User: A lone proline, just past the end of a helix, marks one edge of the site on YwnH, a putative bacterial phosphinothricin acetyltransferase.

The target sequence is: MTIRRANENDIPRLLELLEQVLQIHADIRPDIFIPGTTKYTNEELAQMIKDDTKPIYVAADENDNCLGYAFCQLREQPFSNNMVPFTSLFIDDLCVDASTRGQHIGEQLFVHVKEEAKRLGCYEVTLNVWAGNTSAEKFYEKMGLKTKEQQMEYIL

The starting minibinder is: GREIRIEEKEMTFEEVKELLEELRKEGDFKLKLLFFYDEDDDVDPVLVVSLPDGTQINIFGIKGVDAEELAEYLKEEFGLDDVKVLMLN

Modelled complex:
Amino acid sequence: MTIRRANENDIPRLLELLEQVLQIHADIRPDIFIPGTTKYTNEELAQMIKDDTKPIYVAADENDNCLGYAFCQLREQPFSNNMVPFTSLFIDDLCVDASTRGQHIGEQLFVHVKEEAKRLGCYEVTLNVWAGNTSAEKFYEKMGLKTKEQQMEYIL
Amino acid sequence: GREIRIEEKEMTFEEVKELLEELRKEGDFKLKLLFFYDEDDDVDPVLVVSLPDGTQINIFGIKGVDAEELAEYLKEEFGLDDVKVLMLN
């Protein structure tokens, strides 16, 4: 198993996994997510793979099949007179194939992203966890993350 | 606005059974069972209940049952197959 940057050969598997994740989001929040659509086109993924400010990491098996991914974005703190400037590596989406359960691929992906954030000079690694996904909350707390802020909603 | 109304609730297994038995009498609802996995095989089930009036109830924090027993009950009583997911955010 190898963790590396995504390349164009990964695109079919990335789209397959992204579609599954979209369906899960749409099952939980059909008021927000539209099933059967696509988050990224093939063209958009091909461009993102080349963009070093939006690194995509993959875990690949011995046959170079993608087992999981992490879509990341370099984010700079917006300019503000009252804030220290810094860079964060934001994990937009991290998913592993359910068949990999017990293989610690999600942990290995996160550890790789954290090491990459250090190499890139980032101050922190950040992510969002959807309400109700307490397994993800426990996982990231185990990995050493702390709550920075919470977004709350009232649906009108 | 949208015609979908989402309600999020925590329920015990007994409360889930009572709700589903009442809905069974009406016959007009849909179920989906999602299991969020972590690397240590801990799971958090979420039961999604869709009603014909556009209300959806997302039931999490289901106490008084383990994930296997919940899945078996839903499969035996409602023919529901679970959806297993390993989504880390």

Where does this binder sit?

Model: Every structure and binding outcome here is a computed prediction, with no experiment behind it. The binder's strands lie across target Ile24, Ile28 and Pro30, its tail runs alongside target Leu94 and Val96, and an acidic loop reaches toward target His104 and Lys142. Each variant edits the working design, meaning the best binder so far.

User: Is the variant with E3R and M87R predicted to bind less or more avidly than the start?

Model: More avidly, so it becomes the working design. On the binder's last strand, Met87 rests against target Ile24 and His25. Arg87 instead pairs backbones with target Val96 and hydrogen-bonds to the backbones of Ala98 and Thr100, despite the nearby positive charge of Arg101. Binder Lys84 also gains a salt bridge to target Asp27. Position 3 makes no lasting contact either way, so M87R is the likelier cause, though it is not tried alone.

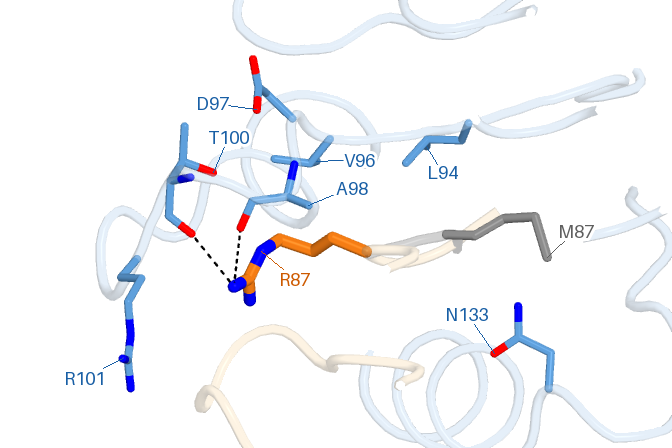
M87R near target Val96, Ala98, Thr100 and Arg101, with the old side chain gray, the new one orange and target residues blue. Here and below, any dashes link polar atoms that lie close in one sampled model; the text goes by what most predictions agree on, which may be fewer bonds.

User: Does F36P enhance predicted binding?

Model: No, it reduces it sharply, and the complex cannot be placed reliably. Phe36, on the binder's second strand, touches target Ile24, Ile28 and Asn133, while its backbone hydrogen-bonds to Ser135. Proline lacks both the aromatic ring and a backbone NH, so it probably harms the contact and the strand together.

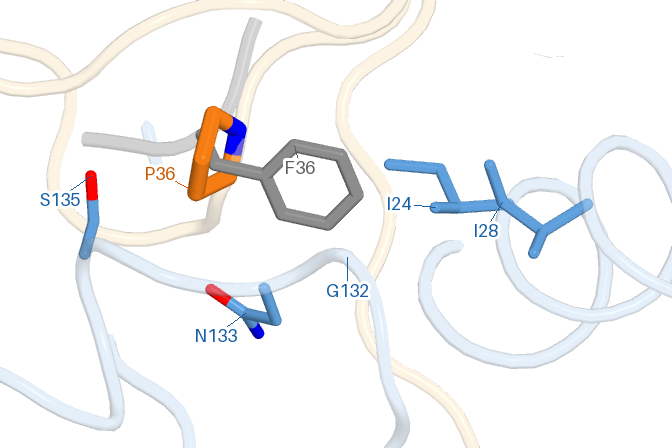
F36P overlaid on the earlier pose, near target Ile24, Ile28, Asn133 and Ser135.

User: Verdict on F36A with D38E?

Model: Strongly detrimental in the prediction, again without a dependable pose. Alanine removes the ring, and glutamate lengthens a binder loop residue that lies against target Ser135. Losing the ring is a plausible cause, but the edits cannot be separated.

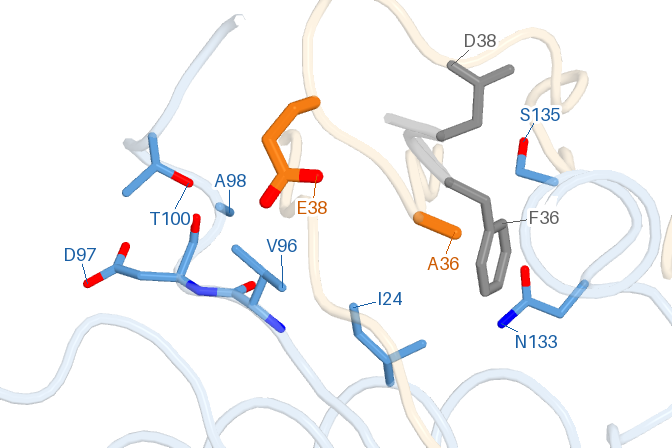
F36A and D38E overlaid on the earlier pose, near target Ile24, Asn133 and Ser135.

User: Do D40N and L86H make for less or more avid binding?

Model: Far less avid, as modelled. Neutral Asn40 gives up the binder loop's salt bridge to target Lys142. On the last strand, Leu86 touches target Val21 and Ile24, whereas the more polar His86 keeps only Ile24. Either loss could matter.

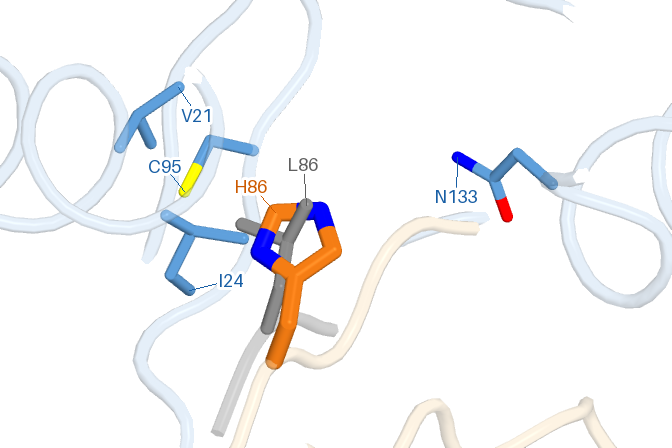
L86H beside target Val21 and Ile24.

User: Does L34W with F36L enhance binding?

Model: No, predicted binding falls steeply and the pose is uncertain. Binder Leu34 lies against target Asp27 and Ile28, where tryptophan may be too bulky. Leu36 stays hydrophobic but lacks the flat ring. Neither edit can be blamed alone.

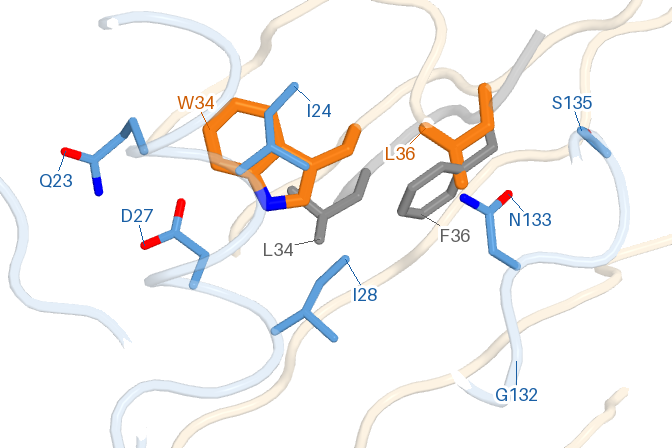
L34W and F36L near target Ile24, Asp27, Ile28 and Asn133.

User: Verdict on N58M?

Model: Predicted to be detrimental. Asn58, on the binder's fourth strand, hydrogen-bonds to the backbone of target Ile28. Methionine touches that residue but cannot replace the bond, which suggests that this spot needs a polar partner.

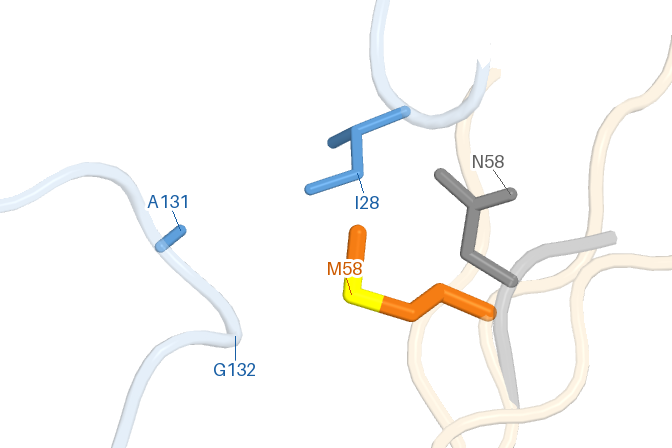
N58M near target Ile28, Ala131 and Gly132.

User: Is the D41T variant expected to bind less or more avidly?

Model: Much less avidly. In the binder's acidic loop, Asp41 lies against target Arg101 and hydrogen-bonds to the backbone of Gly102. Thr41 only grazes target Lys142 and Met143, and the pose shifts, costing binder Phe36 its contacts with target Asn133 and Ser135. The aspartate probably helps hold the binder in position.

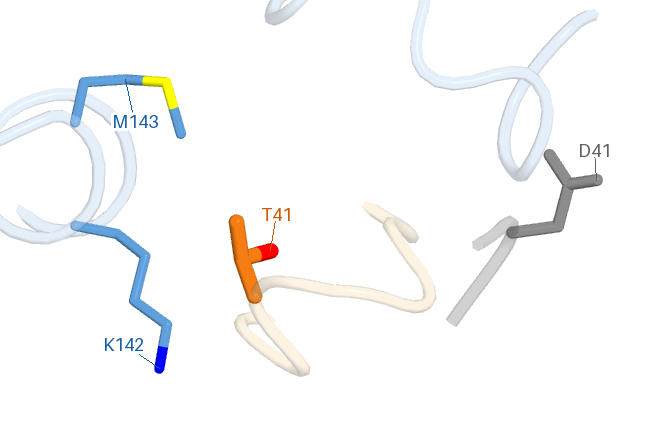
D41T near target Lys142 and Met143, with the old binder overlaid on the new pose.

User: Does F36Y enhance binding?

Model: No, the prediction is a large reduction. Binder Tyr36 still meets target Ile28, Asn133 and Ser135 but loses Ile24. The added hydroxyl may keep the ring from settling against that hydrophobic side chain. Together with the earlier variants, this points to a close fit for phenylalanine.

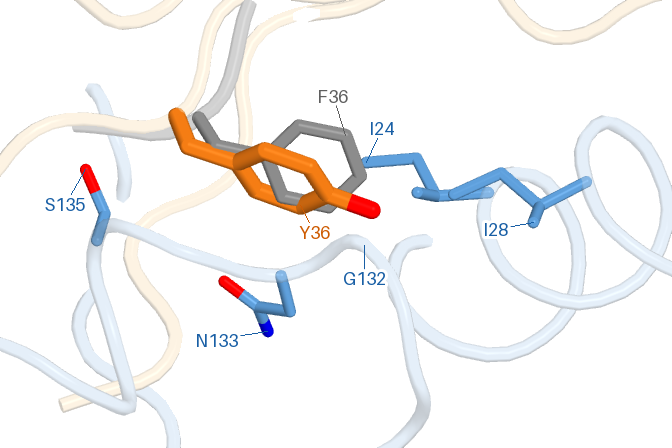
F36Y among target Ile24, Ile28, Asn133 and Ser135.

User: Verdict on D38E with V48T?

Model: Highly detrimental, as computed. Binder Glu38 leaves target Ser135 for Gly106, Glu107 and Phe139, while binder Glu39 loses its hold on Gly106. The new contacts may simply displace a neighbour's. On the third strand, Val48 skims target Asp27 and Ile28, and Thr48 only Asp27, so its share is unclear.

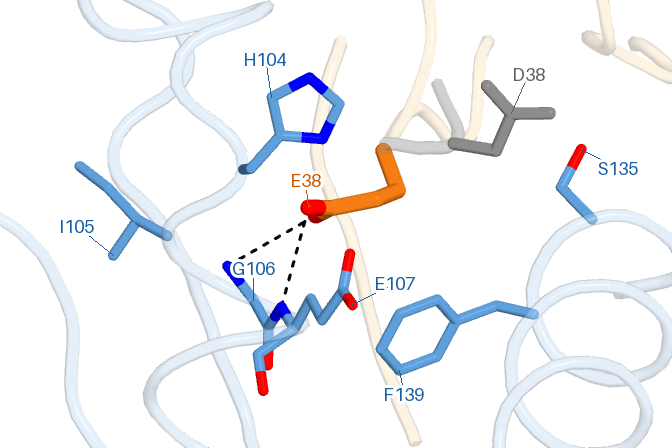
D38E near target Gly106, Glu107, Ser135 and Phe139.

User: With D41W and R87T, is binding less or more avid?

Model: Less avid in the model. Binder Trp41 finds no stable partner in place of target Arg101 and Gly102. Thr87 loses the backbone bonds to target Val96, Ala98 and Thr100, and only brushes Leu94 and Cys95. Both edits remove polar links, and either could explain the decline.

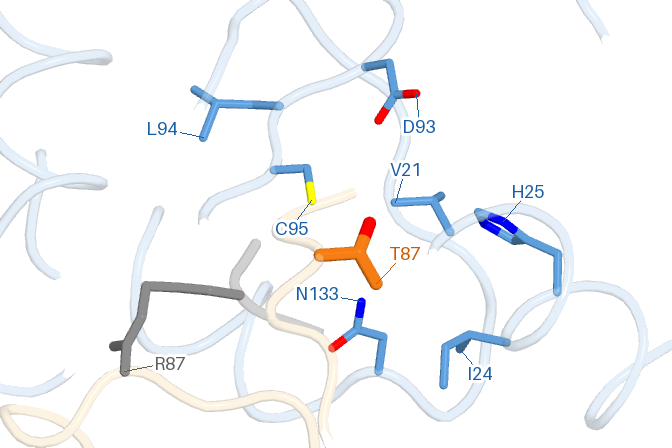
R87T near target Leu94 and Cys95, with the old binder overlaid on the new pose.

User: Does Y37H with N89H enhance binding?

Model: No, it is predicted to reduce it. Binder position 37 has only glancing contact either way. At the tail's end, His89 keeps the backbone pairing with target Leu94 and gains Phe139 and Tyr140, but loses Asn89's hydrogen bonds to His25 and Asp93. Those bonds may be worth more than the new contacts, although Y37H could contribute.

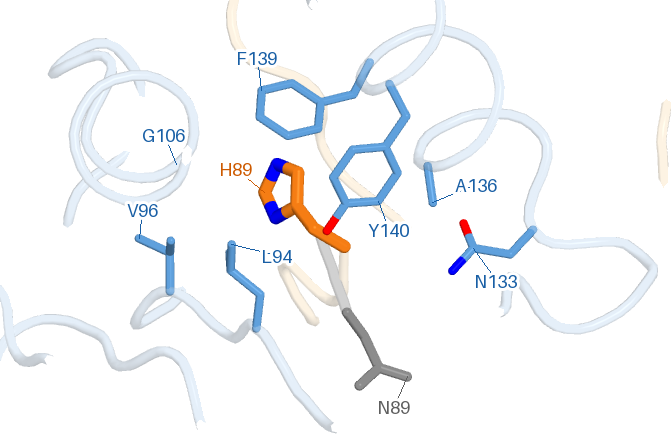
N89H near target Leu94, Phe139 and Tyr140.

User: Verdict on E39D with L88I?

Model: Predicted to be beneficial, and both edits join the working design. Binder Asp39 keeps target His104, Gly106 and Phe139 and the hydrogen bonds to the Gly106 and Glu107 backbones, though it drops the one to Ile105 and sits near Glu107's negative charge. In the tail, Ile88 retains target Leu94 and Phe139 and adds Tyr140. It may fill that hydrophobic patch better, but the credit cannot be divided.

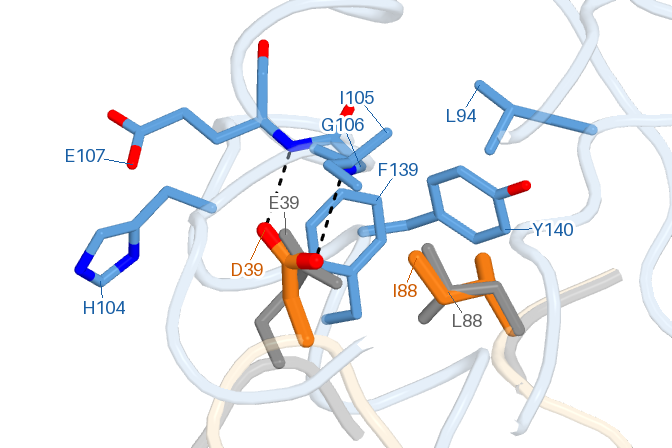
E39D and L88I near target Leu94, Gly106, Glu107, Phe139 and Tyr140.

User: Is the I88V variant predicted to bind less or more avidly?

Model: Far less avidly. Binder Val88 keeps its backbone bond to target Asn133 but trades Leu94, Phe139 and Tyr140 for Val21. One carbon smaller than leucine or isoleucine, it seems too short to span the patch.

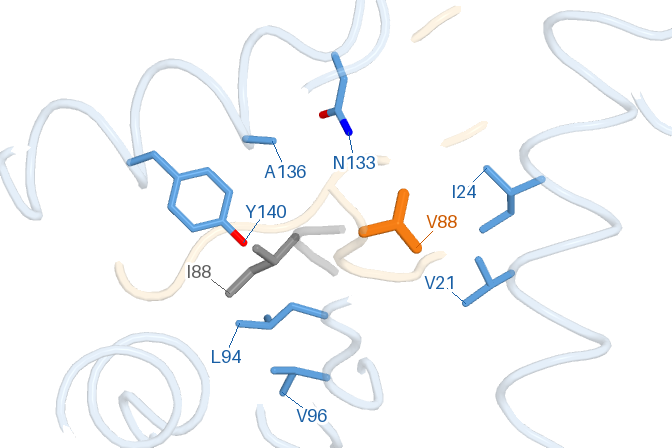
I88V near target Val21, Leu94, Asn133 and Tyr140.

User: Does R2E with V48S enhance binding?

Model: No, computed binding drops. Binder position 2 stays clear of the target, and Ser48 merely loses a faint touch on target Ile28. The contacts do not explain this result.

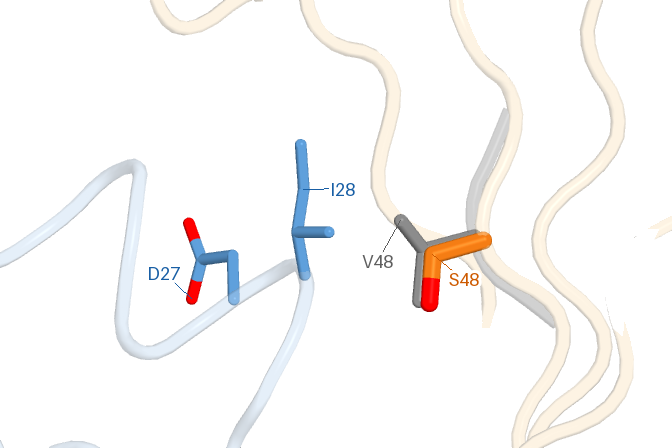
V48S near target Asp27 and Ile28.

User: Verdict on L34I?

Model: Beneficial in the prediction, so it is carried forward. Leu34 touches target Asp27 and Ile28, whereas Ile34 touches Ile24 and Ile28, exchanging a charged neighbour for a hydrophobic one. Binder Phe36 also gains target Gly132. Isoleucine's branching near the backbone suits strands, which may help too.

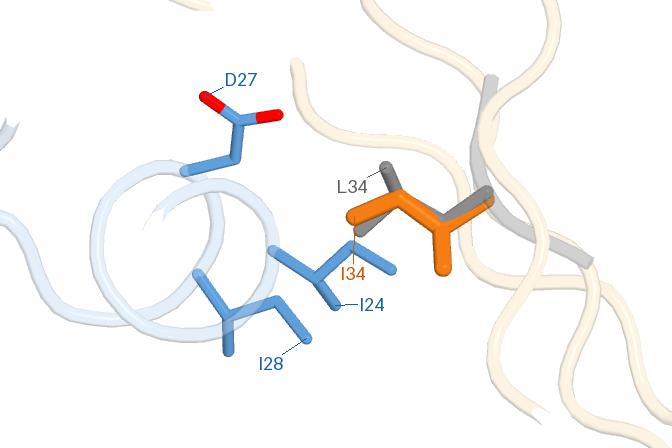
L34I beside target Ile24, Asp27 and Ile28.

User: Which design comes out best overall?

Model: The one carrying E3R, L34I, E39D, M87R and L88I. It is predicted to bind far better than the start, with a confidently modelled interface.

Its sequence is: GRRIRIEEKEMTFEEVKELLEELRKEGDFKLKLIFFYDDDDDVDPVLVVSLPDGTQINIFGIKGVDAEELAEYLKEEFGLDDVKVLRIN

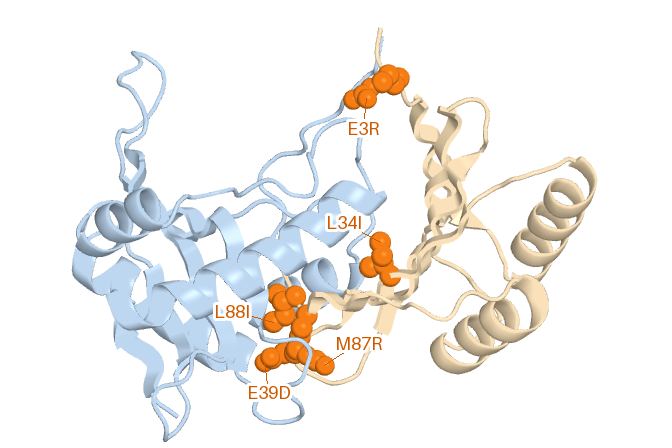
The whole final complex, with the target pale blue, the binder pale orange and side chains that differ from the start as orange spheres.

User: What does this target want from a binder?

Model: The predictions favor closely fitted hydrophobic side chains in two places: binder Ile34 and Phe36 against target Ile24 and Ile28, and binder Ile88 against target Leu94, Phe139 and Tyr140.

Around these they favor polar anchors. Binder Asn58 bonds to the backbone of target Ile28, while binder Arg87 and Asn89 pair backbones with target Val96 and Leu94. In the acidic loop, binder Asp38 and Asp40 face target Lys142, Asp41 faces Arg101, and Asp39 bonds to the backbones of Gly106 and Glu107.

They argue against replacing Phe36, even with tyrosine, shrinking position 88 to valine, removing the charge at position 41, or trading Asn58's hydrogen bond for hydrophobic contact. Lengthening Asp38, neutralising Asp40 and making positions 48 or 86 polar also look unfavorable, though those edits appear only in pairs.